Interviewer: How does a nanobody grip a site that mixes exposed aromatic rings, charged helices and an acidic loop? Our target is a GNAT family N-acetyltransferase from Halobacteriales, possibly one domain of it.

The target sequence is MVNFIPLVPESPAFERVIDCYRDVWASAGEGEARTSVAERFSAHATYPGYRGVVALATDPDELAAAGVEGEDEAVLGYCYGYASRPDQYYHGLLRESLPVEEGDRWLADCFEFVELGVHVGARERGLGSTLHDALLDGVENATSLLTTGVENDPARRFYERRGWDVVHEPFESDDGRPYVVMGRSLGQDAGAAGSDRGRV

The starting nanobody is QVQLQESGGGLVQAGGSLRLSCAGSGRDFSDYRVAWFRQAPGKEREFVSSIGSKKGSTVYRDSVKGRFTIARDNAANAVYLQMNSLKPEDTAVYYCAAARGPPGTEYWGQGTQVTVSS

Predicted starting complex, target first:
């Protein structure tokens, strides 16, 4: 059984979330010190509008399936975000990179979708979709923005299937790779998305 | 982890010039996109300019285009903001910030005061 709990620094699962992050991103770049990741996640948890979710396994069969034998529990995935505000780095950068109308549309009341990671042993089980939906379900902002690599086709398709559109590209990262900014309207989107049963 | 130290602020008459420096600690500072933000009294902090890590691409707030120039010197582990034709509305505390990776991973300096008298 997989339980979905809040991602907060006080959680007994917090340290395991840091380990999951480091494992998820181990092949994507330099190894980041554990304490640096923990400090950053803790700082983000203090931001206005912060919301975080952890997928936690305690069942022995789930632990074995994820390859984490000998543990009482394992983090199978996590996600979090916070309100996008004018004094934040990427809010300001993006606003000055967009036409005024687009900046006003996307950034006036925006939730920054910051992190989504799924343990390698738990992938391809729909957990990413469940975490994504659980995070956004409680968000009161009008829009959400995220950043992903231009060449990350699986992530881009994942987000496109969930109603995200490209807002801006290219967006340079610190490793020189181009990133895309994707956006989604939140809240009253049911009618706009269309339903195959909407003819009822 | 990166630490940032701003310098070069001060008092200047309108029309004058100042050059701000953002000194980075750490061997990987050259891998960070660096931006300048500013905060005037009673206002929210706002973006001024940024420079990319690899290609050195620049972004400027419209109100400073043509007057401010951002540049980096990786040998000195520093980023500079040359501010010309200064106006009283440029008065603010100027902060540098460095980011490597997705949003929310940036580091901030403590700021340097710029005061432009008319």
């Amino acid at each position: 059984m997989v339980n979905f709990i809040p991602l907060v620094p006080e959680s007994p699962a917090f340290e395991r979330v840091i380990d999951c992050y480091r494992d998820v991103w181990a092949s994507a770049g330099e190894g980041e010190a554990r304490t640096s990741v923990a400090e950053r996640f803790s700082a983000h948890a203090t931001y206005p509008g912060y919301r975080g979710v952890v997928a936690l396994a305690t069942d022995p069969d789930e632990l074995a399936a994820a390859g984490v034998e000998g543990e009482d529990e394992a983090v199978l995935g996590y996600c979090y975000g916070y309100a996008s505000r004018p004094d934040q780095y990427y809010h300001g950068l993006l606003r000055e990179s967009l036409p005024v109308e687009e900046g006003d549309r996307w950034l006036a009341d925006c939730f920054e979708f910051v992190e989504l990671g799924v343990h390698v042993g738990a992938r391809e089980r729909g957990l990413g979709s469940t975490l994504h939906d659980a995070l956004l379900d409680g968000v009161e902002n009008a829009t959400s923005l995220l950043t992903t690599g231009v060449e990350n086709d699986p992530a881009r398709r994942f987000y496109e299937r969930r109603g995200w559109d490209v807002v801006h590209e290219p967006f340079e990262s610190d490793d020189g790779r181009p990133y895309v900014v994707m956006g989604r309207s939140l809240g009253q989107d049911a009618g706009a998305a269309g339903s195959d049963r909407g003819r009822v | 982890q990166v630490q940032l130290q701003e310098s070069g602020g001060g008092l200047v008459q309108a029309g004058g010039s100042l050059r701000l420096s953002c000194a980075g600690s750490g061997r990987d500072f050259s891998d960070y996109r660096v931006a300048w933000f500013r905060q005037a009294p009673g206002k929210e902090r706002e973006f001024v300019s940024s420079i990319g890590s690899k290609k050195g691409s620049t972004v400027y707030r419209d109100s400073v285009k043509g007057r401010f120039t951002i540049a980096r010197d990786n040998a000195a582990n520093a980023v500079y903001l040359q501010m010309n034709s200064l106006k009283p509305e440029d008065t603010a505390v100027y902060y540098c910030a460095a980011a490597r990776g997705p949003p929310g991973t940036e580091y901030w300096g403590q700021g340097t005061q710029v005061t432009v008298s008319s």

Designer: It has to cover nonpolar surface while giving buried polar groups new partners. All structures and binding effects here come from calculation, not experiment. Numbering is sequential along each chain, not an antibody scheme.

Interviewer: The first round changes the binder's CDR1: Asp31 to Ser and Val34 to Tyr. What happens?

Designer: Predicted affinity increases, and this becomes the reference, the design that later rounds build on. Position 31 only grazes target Asp174 either way. Val34 hardly reached target Tyr89, whereas Tyr34 hydrogen-bonds to it through its backbone, replacing a bond from binder Arg33. Binder Tyr107 also gains a bond to target Glu39. The loop may sit better, but neither replacement can take sole credit.

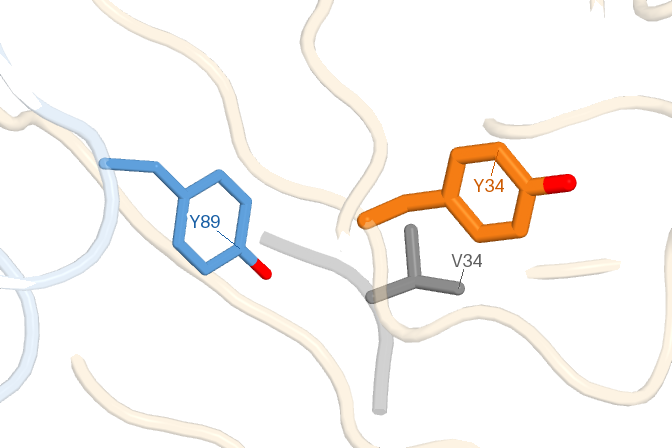
Val34 to Tyr near target Tyr89, with the old side chain gray, the new one orange and target residues blue. Throughout, dashed lines are the polar contacts of just the one model drawn; some don't hold up in repeat predictions, and the text doesn't count them.

Interviewer: What about Arg33 to Ile in CDR1, with Gly104 to Arg and Thr105 to Tyr in CDR3?

Designer: A large predicted loss, so the reference stays. Arg33 lay against target Tyr89 and Leu93 and formed a salt bridge with Asp174. Gly104's backbone bonded to target His44, and Thr105 rested on Arg40. The variant cannot be placed reliably, so its contacts are unknown.

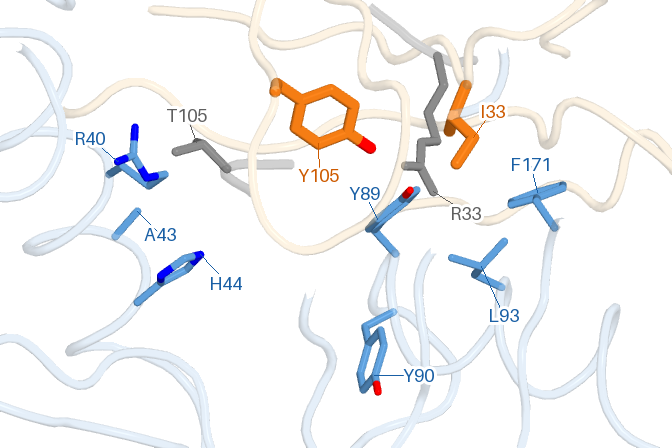
Arg33 to Ile and Thr105 to Tyr, with target residues including Arg40, His44, Tyr89 and Leu93.

Interviewer: And Ala35 to Val alone, in CDR1?

Designer: Predicted affinity decreases, and alanine stays. Its methyl group sat against target Tyr89, while valine hardly meets the ring and the binder docks differently. I infer there is little room for a branched side chain.

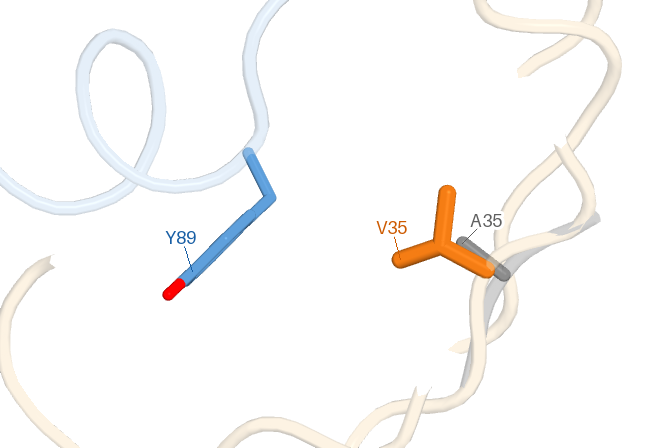
Ala35 to Val beside target Tyr89, with the old binder superimposed on the new pose.

Interviewer: How do Tyr34 to Lys and Gly104 to Ala fare?

Designer: They bring a large predicted loss and are dropped. Ala104 retains the backbone bond to target His44, but Lys34 has no lasting contact where tyrosine bonded to target Tyr89. Binder Tyr107 also loses Glu39. That casts suspicion on position 34, without isolating it.

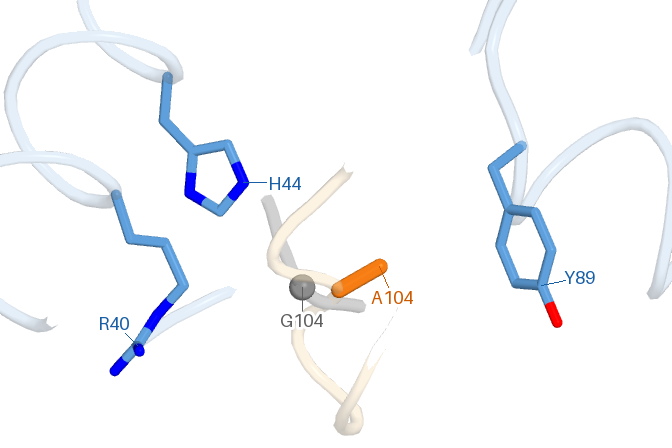
Gly104 to Ala, with target Arg40, His44 and Tyr89.

Interviewer: What does Pro102 to Val do in CDR3?

Designer: It gives a predicted gain and joins the reference. Both residues nestle against target Tyr90, Thr147 and Tyr179. Elsewhere, binder Lys54 gains a backbone-to-backbone bond with target Asp174, while binder Arg33, Ser57 and Gly101 each lose a contact. Valine may relax the loop while preserving nonpolar contact, though the contacts alone don't explain the gain.

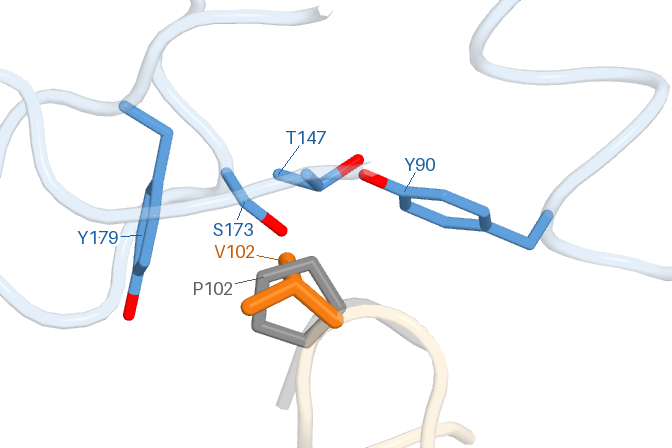
Pro102 to Val among target Tyr90, Thr147, Ser173 and Tyr179.

Interviewer: In CDR2, what comes of Ser53 to Arg with Lys54 to Gln?

Designer: Predicted affinity falls, and neither is kept. Both original residues bonded to the backbone of target Asp174. Arg53 merely leans on Asp175, Gln54 skims Asp175 and Gly176, and binder Lys55 loses its salt bridge to Glu172. Positive charge near this acidic loop seems a poor substitute for well-placed hydrogen bonds.

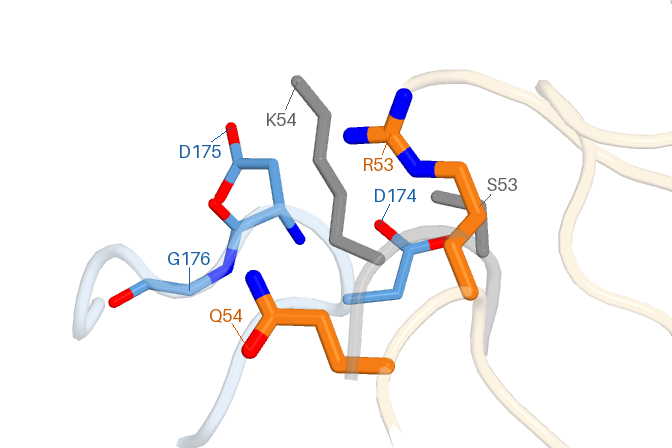
Ser53 to Arg and Lys54 to Gln beside target Asp174, Asp175 and Gly176.

Interviewer: Suppose Ser53 to Arg comes with Tyr34 to Met and Thr105 to Ser?

Designer: The predicted loss is large, so the reference stands. Arg53 forms a salt bridge with target Asp175, but the bonds from binder positions 53 and 54 to Asp174 disappear. Met34 loses the bond to target Tyr89, and Ser105 only brushes Arg40, where threonine rested. One new ion pair apparently cannot offset all that.

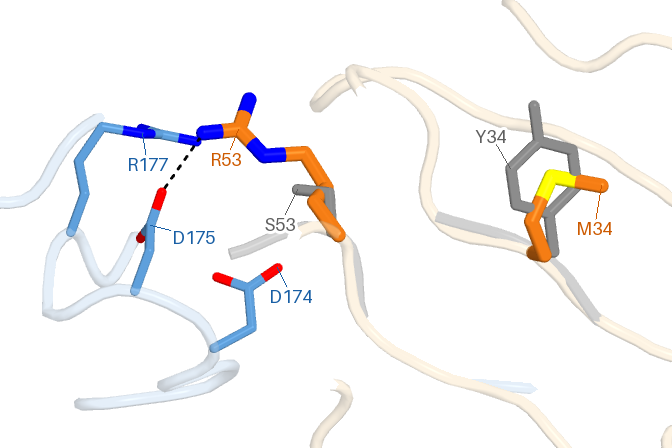
Ser53 to Arg and Tyr34 to Met, with target Asp174, Asp175 and Arg177 and the old binder superimposed on the new pose.

Interviewer: What about Gly101 to Leu by itself, in CDR3?

Designer: Predicted affinity decreases sharply, and glycine remains for now. It had no consistent contact, while leucine lies against target Arg40. Binder Ser53 and Lys54 lose their bonds to Asp174, and Val102 leaves Thr147. In this loop context, the added bulk seems to displace useful contacts.

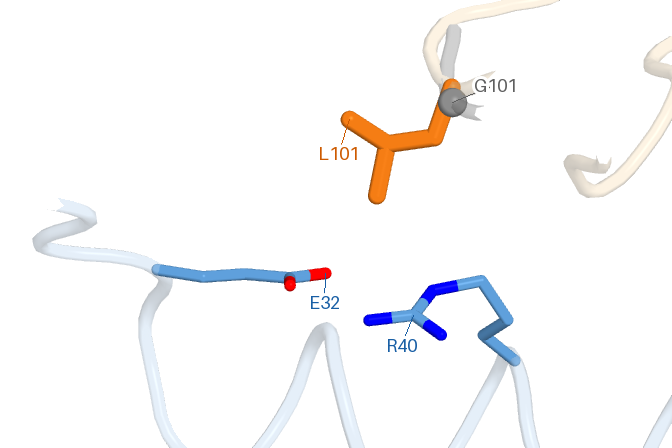
Gly101 to Leu, with target Glu32 and Arg40.

Interviewer: And Lys54 to Gln, Gly101 to Leu and Gly104 to Pro together?

Designer: That is a predicted gain, and all three enter the reference. Leu101 now sits among target Tyr89, Leu93, Glu172 and Tyr179, a largely nonpolar setting that suits it. Pro104 keeps the backbone bond to His44 and adds contact with His44 and Val114. Gln54 bonds to both Asp174 and the backbone of Asp175, which lysine only touched. Binder Arg33 gains a hydrogen bond to Tyr89 and a salt bridge to Glu172, although Lys55 loses its own bridge there.

Proline may shape CDR3 so that leucine points into this pocket. That is an inference, but leucine's effect clearly depends on the accompanying replacements.

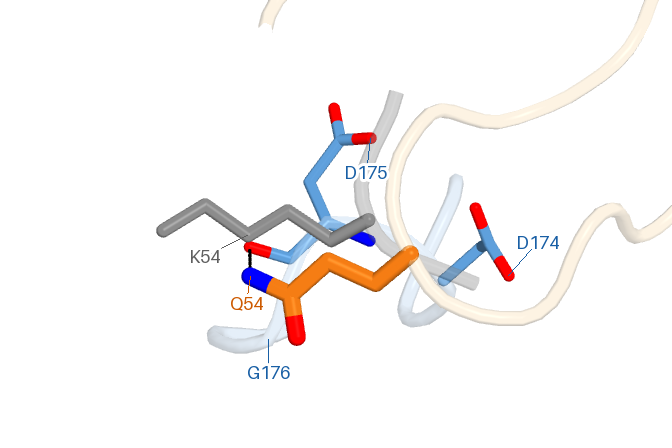
Lys54 to Gln beside target Asp174, Asp175 and Gly176.

Interviewer: How about Arg33 to Asn, Ala35 to Gly and, in CDR2, Ser50 to Phe?

Designer: A large predicted loss leaves the reference unchanged. Phe50 reaches target Tyr89 and Leu93, which serine scarcely did, but Gly35 largely loses Tyr89. Asn33 offers a hydrogen bond to Asp174 in place of arginine's bond to Tyr89 and salt bridges to Glu172 and Asp175. Binder Ser53 and Gln54 also lose bonds. The added ring probably cannot repay the lost polar network.

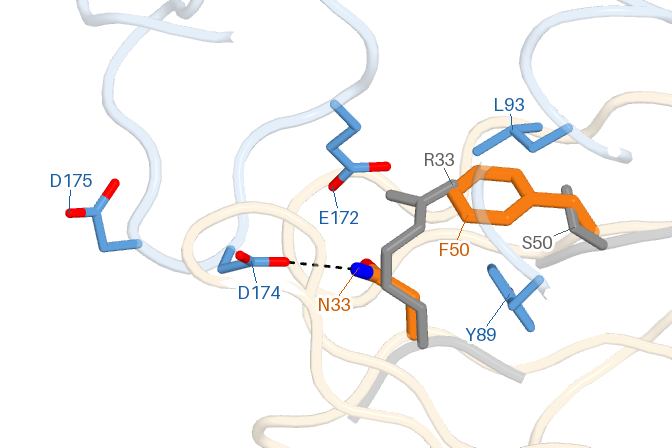
Arg33 to Asn and Ser50 to Phe, with target Tyr89, Leu93, Glu172, Asp174 and Asp175.

Interviewer: What if we revert Gln54 to Lys, Val102 to Pro and Pro104 to Gly?

Designer: Predicted affinity decreases, so the reversions are discarded. Lys54 touches target Asp174 and Asp175 without glutamine's hydrogen bonds. Pro102 keeps Thr147 and Tyr179, while Gly104 retains the His44 bond but loses proline's nonpolar contacts. Binder Arg33 loses its Tyr89 bond too. This again suggests that Leu101 benefits from the residues around it.

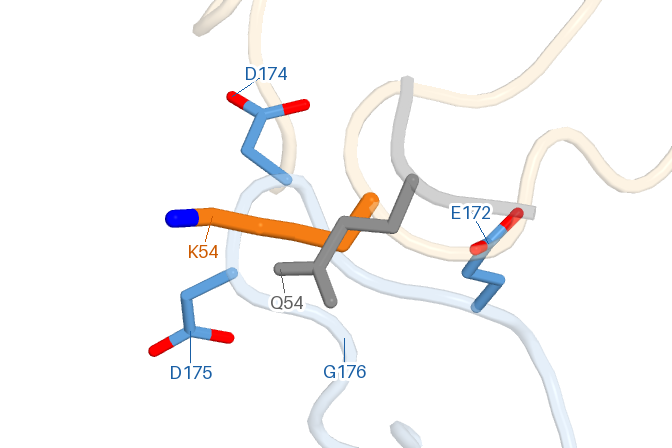
Gln54 to Lys, with target Glu172, Asp174, Asp175 and Gly176.

Interviewer: And Arg33 to Gly with Glu106 to Asp, in CDR3?

Designer: Predicted affinity drops steeply, and both are rejected. Gly33 cannot supply arginine's salt bridges or its bond to target Tyr89. Glu106 lay against Tyr89 and bonded to its backbone, which the shorter aspartate fails to do. Binder Arg45 also loses its bond to target Asp87. Reach probably matters at both positions.

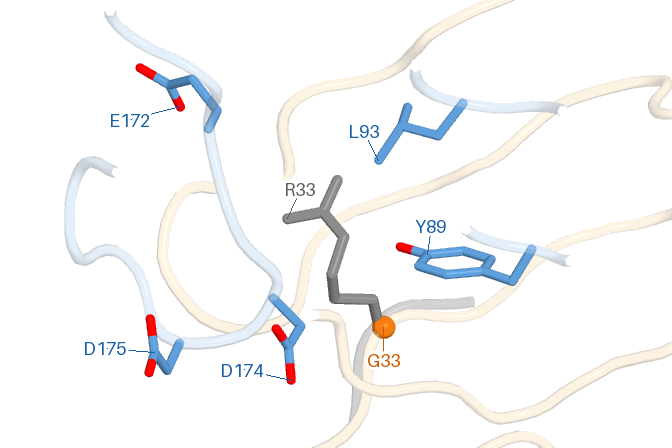
Arg33 to Gly, with target Tyr89, Leu93, Glu172, Asp174 and Asp175.

Interviewer: What does Ala35 to Arg do alone?

Designer: It causes a large predicted loss, so alanine stays. Arg35 still contacts target Tyr89, but binder Arg33 loses its bond to that residue and trades its Glu172 salt bridge for one with Asp174. As with valine, a larger side chain seems to disturb the fit around Tyr89.

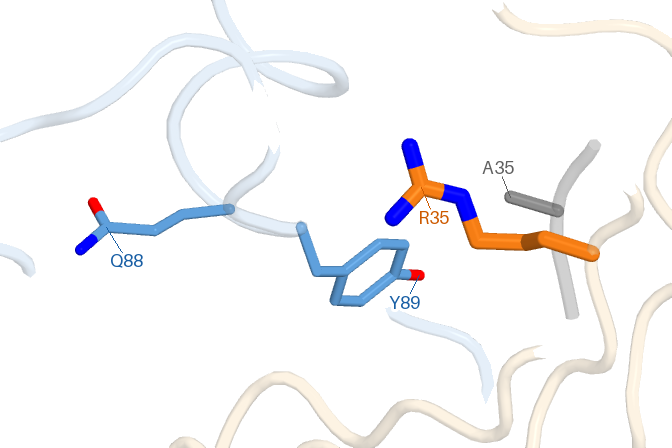
Ala35 to Arg beside target Gln88 and Tyr89.

Interviewer: And Gln54 to Arg?

Designer: The result is a predicted loss, and glutamine is retained. Arginine lies against target Gly176, giving up the bonds to Asp174 and Asp175, and binder Arg33 loses its Asp175 salt bridge. New bonds from Arg33 and Lys55 to Glu172 apparently don't compensate. Hydrogen-bond geometry seems to count for more here than charge.

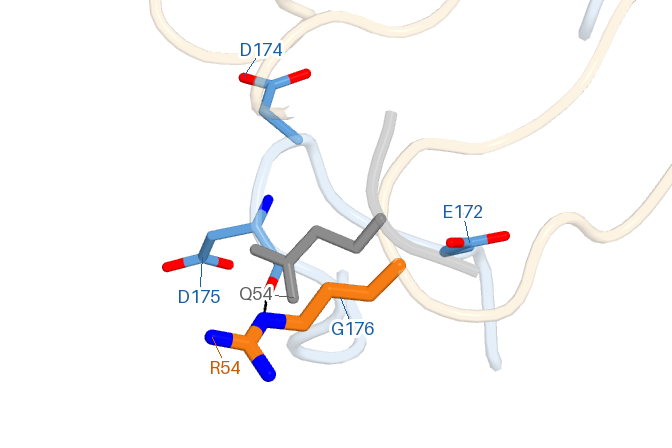
Gln54 to Arg, with target Glu172, Asp174, Asp175 and Gly176.

Interviewer: What about Arg33 to Leu, Ser53 to Lys and Pro104 to Val?

Designer: Predicted affinity decreases, and the reference holds. Leu33 only skims target Tyr89 and Ser173, with no salt bridges. Lys53 touches Asp174 and Asp175 without serine's hydrogen bonds, and Val104 loses the His44 bond and the close fit against Val114. Any of these could contribute.

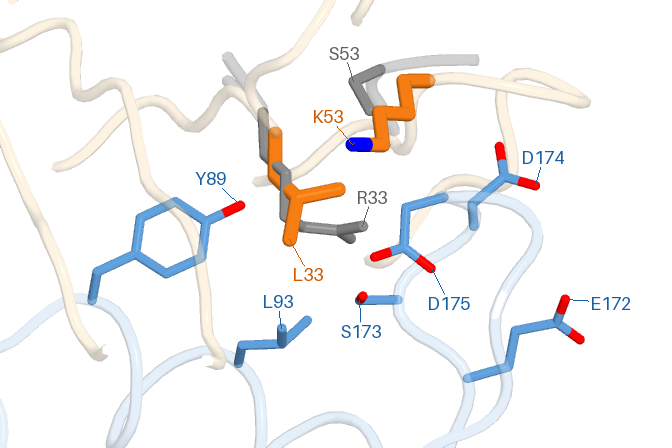
Arg33 to Leu and Ser53 to Lys, with target residues including Tyr89, Glu172, Asp174 and Asp175.

Interviewer: Which design comes out best overall?

Designer: The one from round nine, carrying Ser31, Tyr34, Gln54, Leu101, Val102 and Pro104. It shows a large predicted gain over the start, and its interface is modelled with confidence.

Its sequence is QVQLQESGGGLVQAGGSLRLSCAGSGRDFSSYRYAWFRQAPGKEREFVSSIGSQKGSTVYRDSVKGRFTIARDNAANAVYLQMNSLKPEDTAVYYCAAARLVPPTEYWGQGTQVTVSS

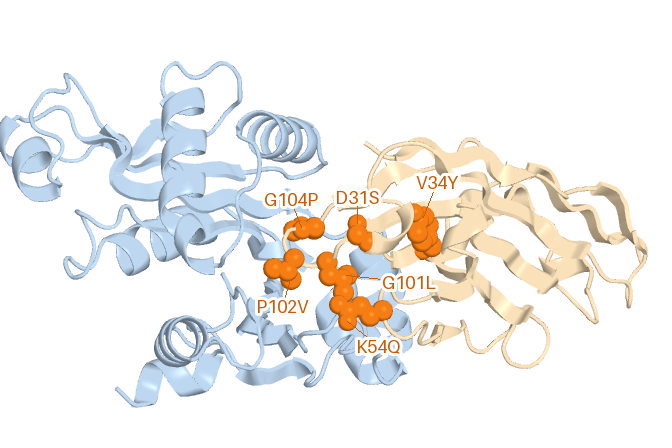
The whole final complex, with the target pale blue, the binder pale orange and side chains that differ from the start as orange spheres.

Interviewer: So what does this target want from a binder?

Designer: The predictions favor surrounding target Tyr89 with a small Ala35, aromatic Phe37, nonpolar Leu101 and the long polar side chains of Arg33 and Glu106. Arg33 also pairs with target Glu172 and Asp175, and every round replacing it fares worse, though none changes it alone. The acidic loop at Asp174 and Asp175 suits hydrogen bonds from Ser53, Gln54, Ser57 and the CDR2 backbone.

In CDR3, compact nonpolar residues are favored: Val102 against target Thr147 and Tyr179, and Pro104 against His44 and Val114. Framework residues extend the interface, with Phe47 on the helix around target Leu93, Glu44 paired with Arg85, and Arg45 bonded to Asp87, although no round tests them.

The predictions argue against bulk at position 35, against Arg or Lys at 53 and 54 merely to match the target's charge, and against introducing Leu101 without the replacements that accompany it.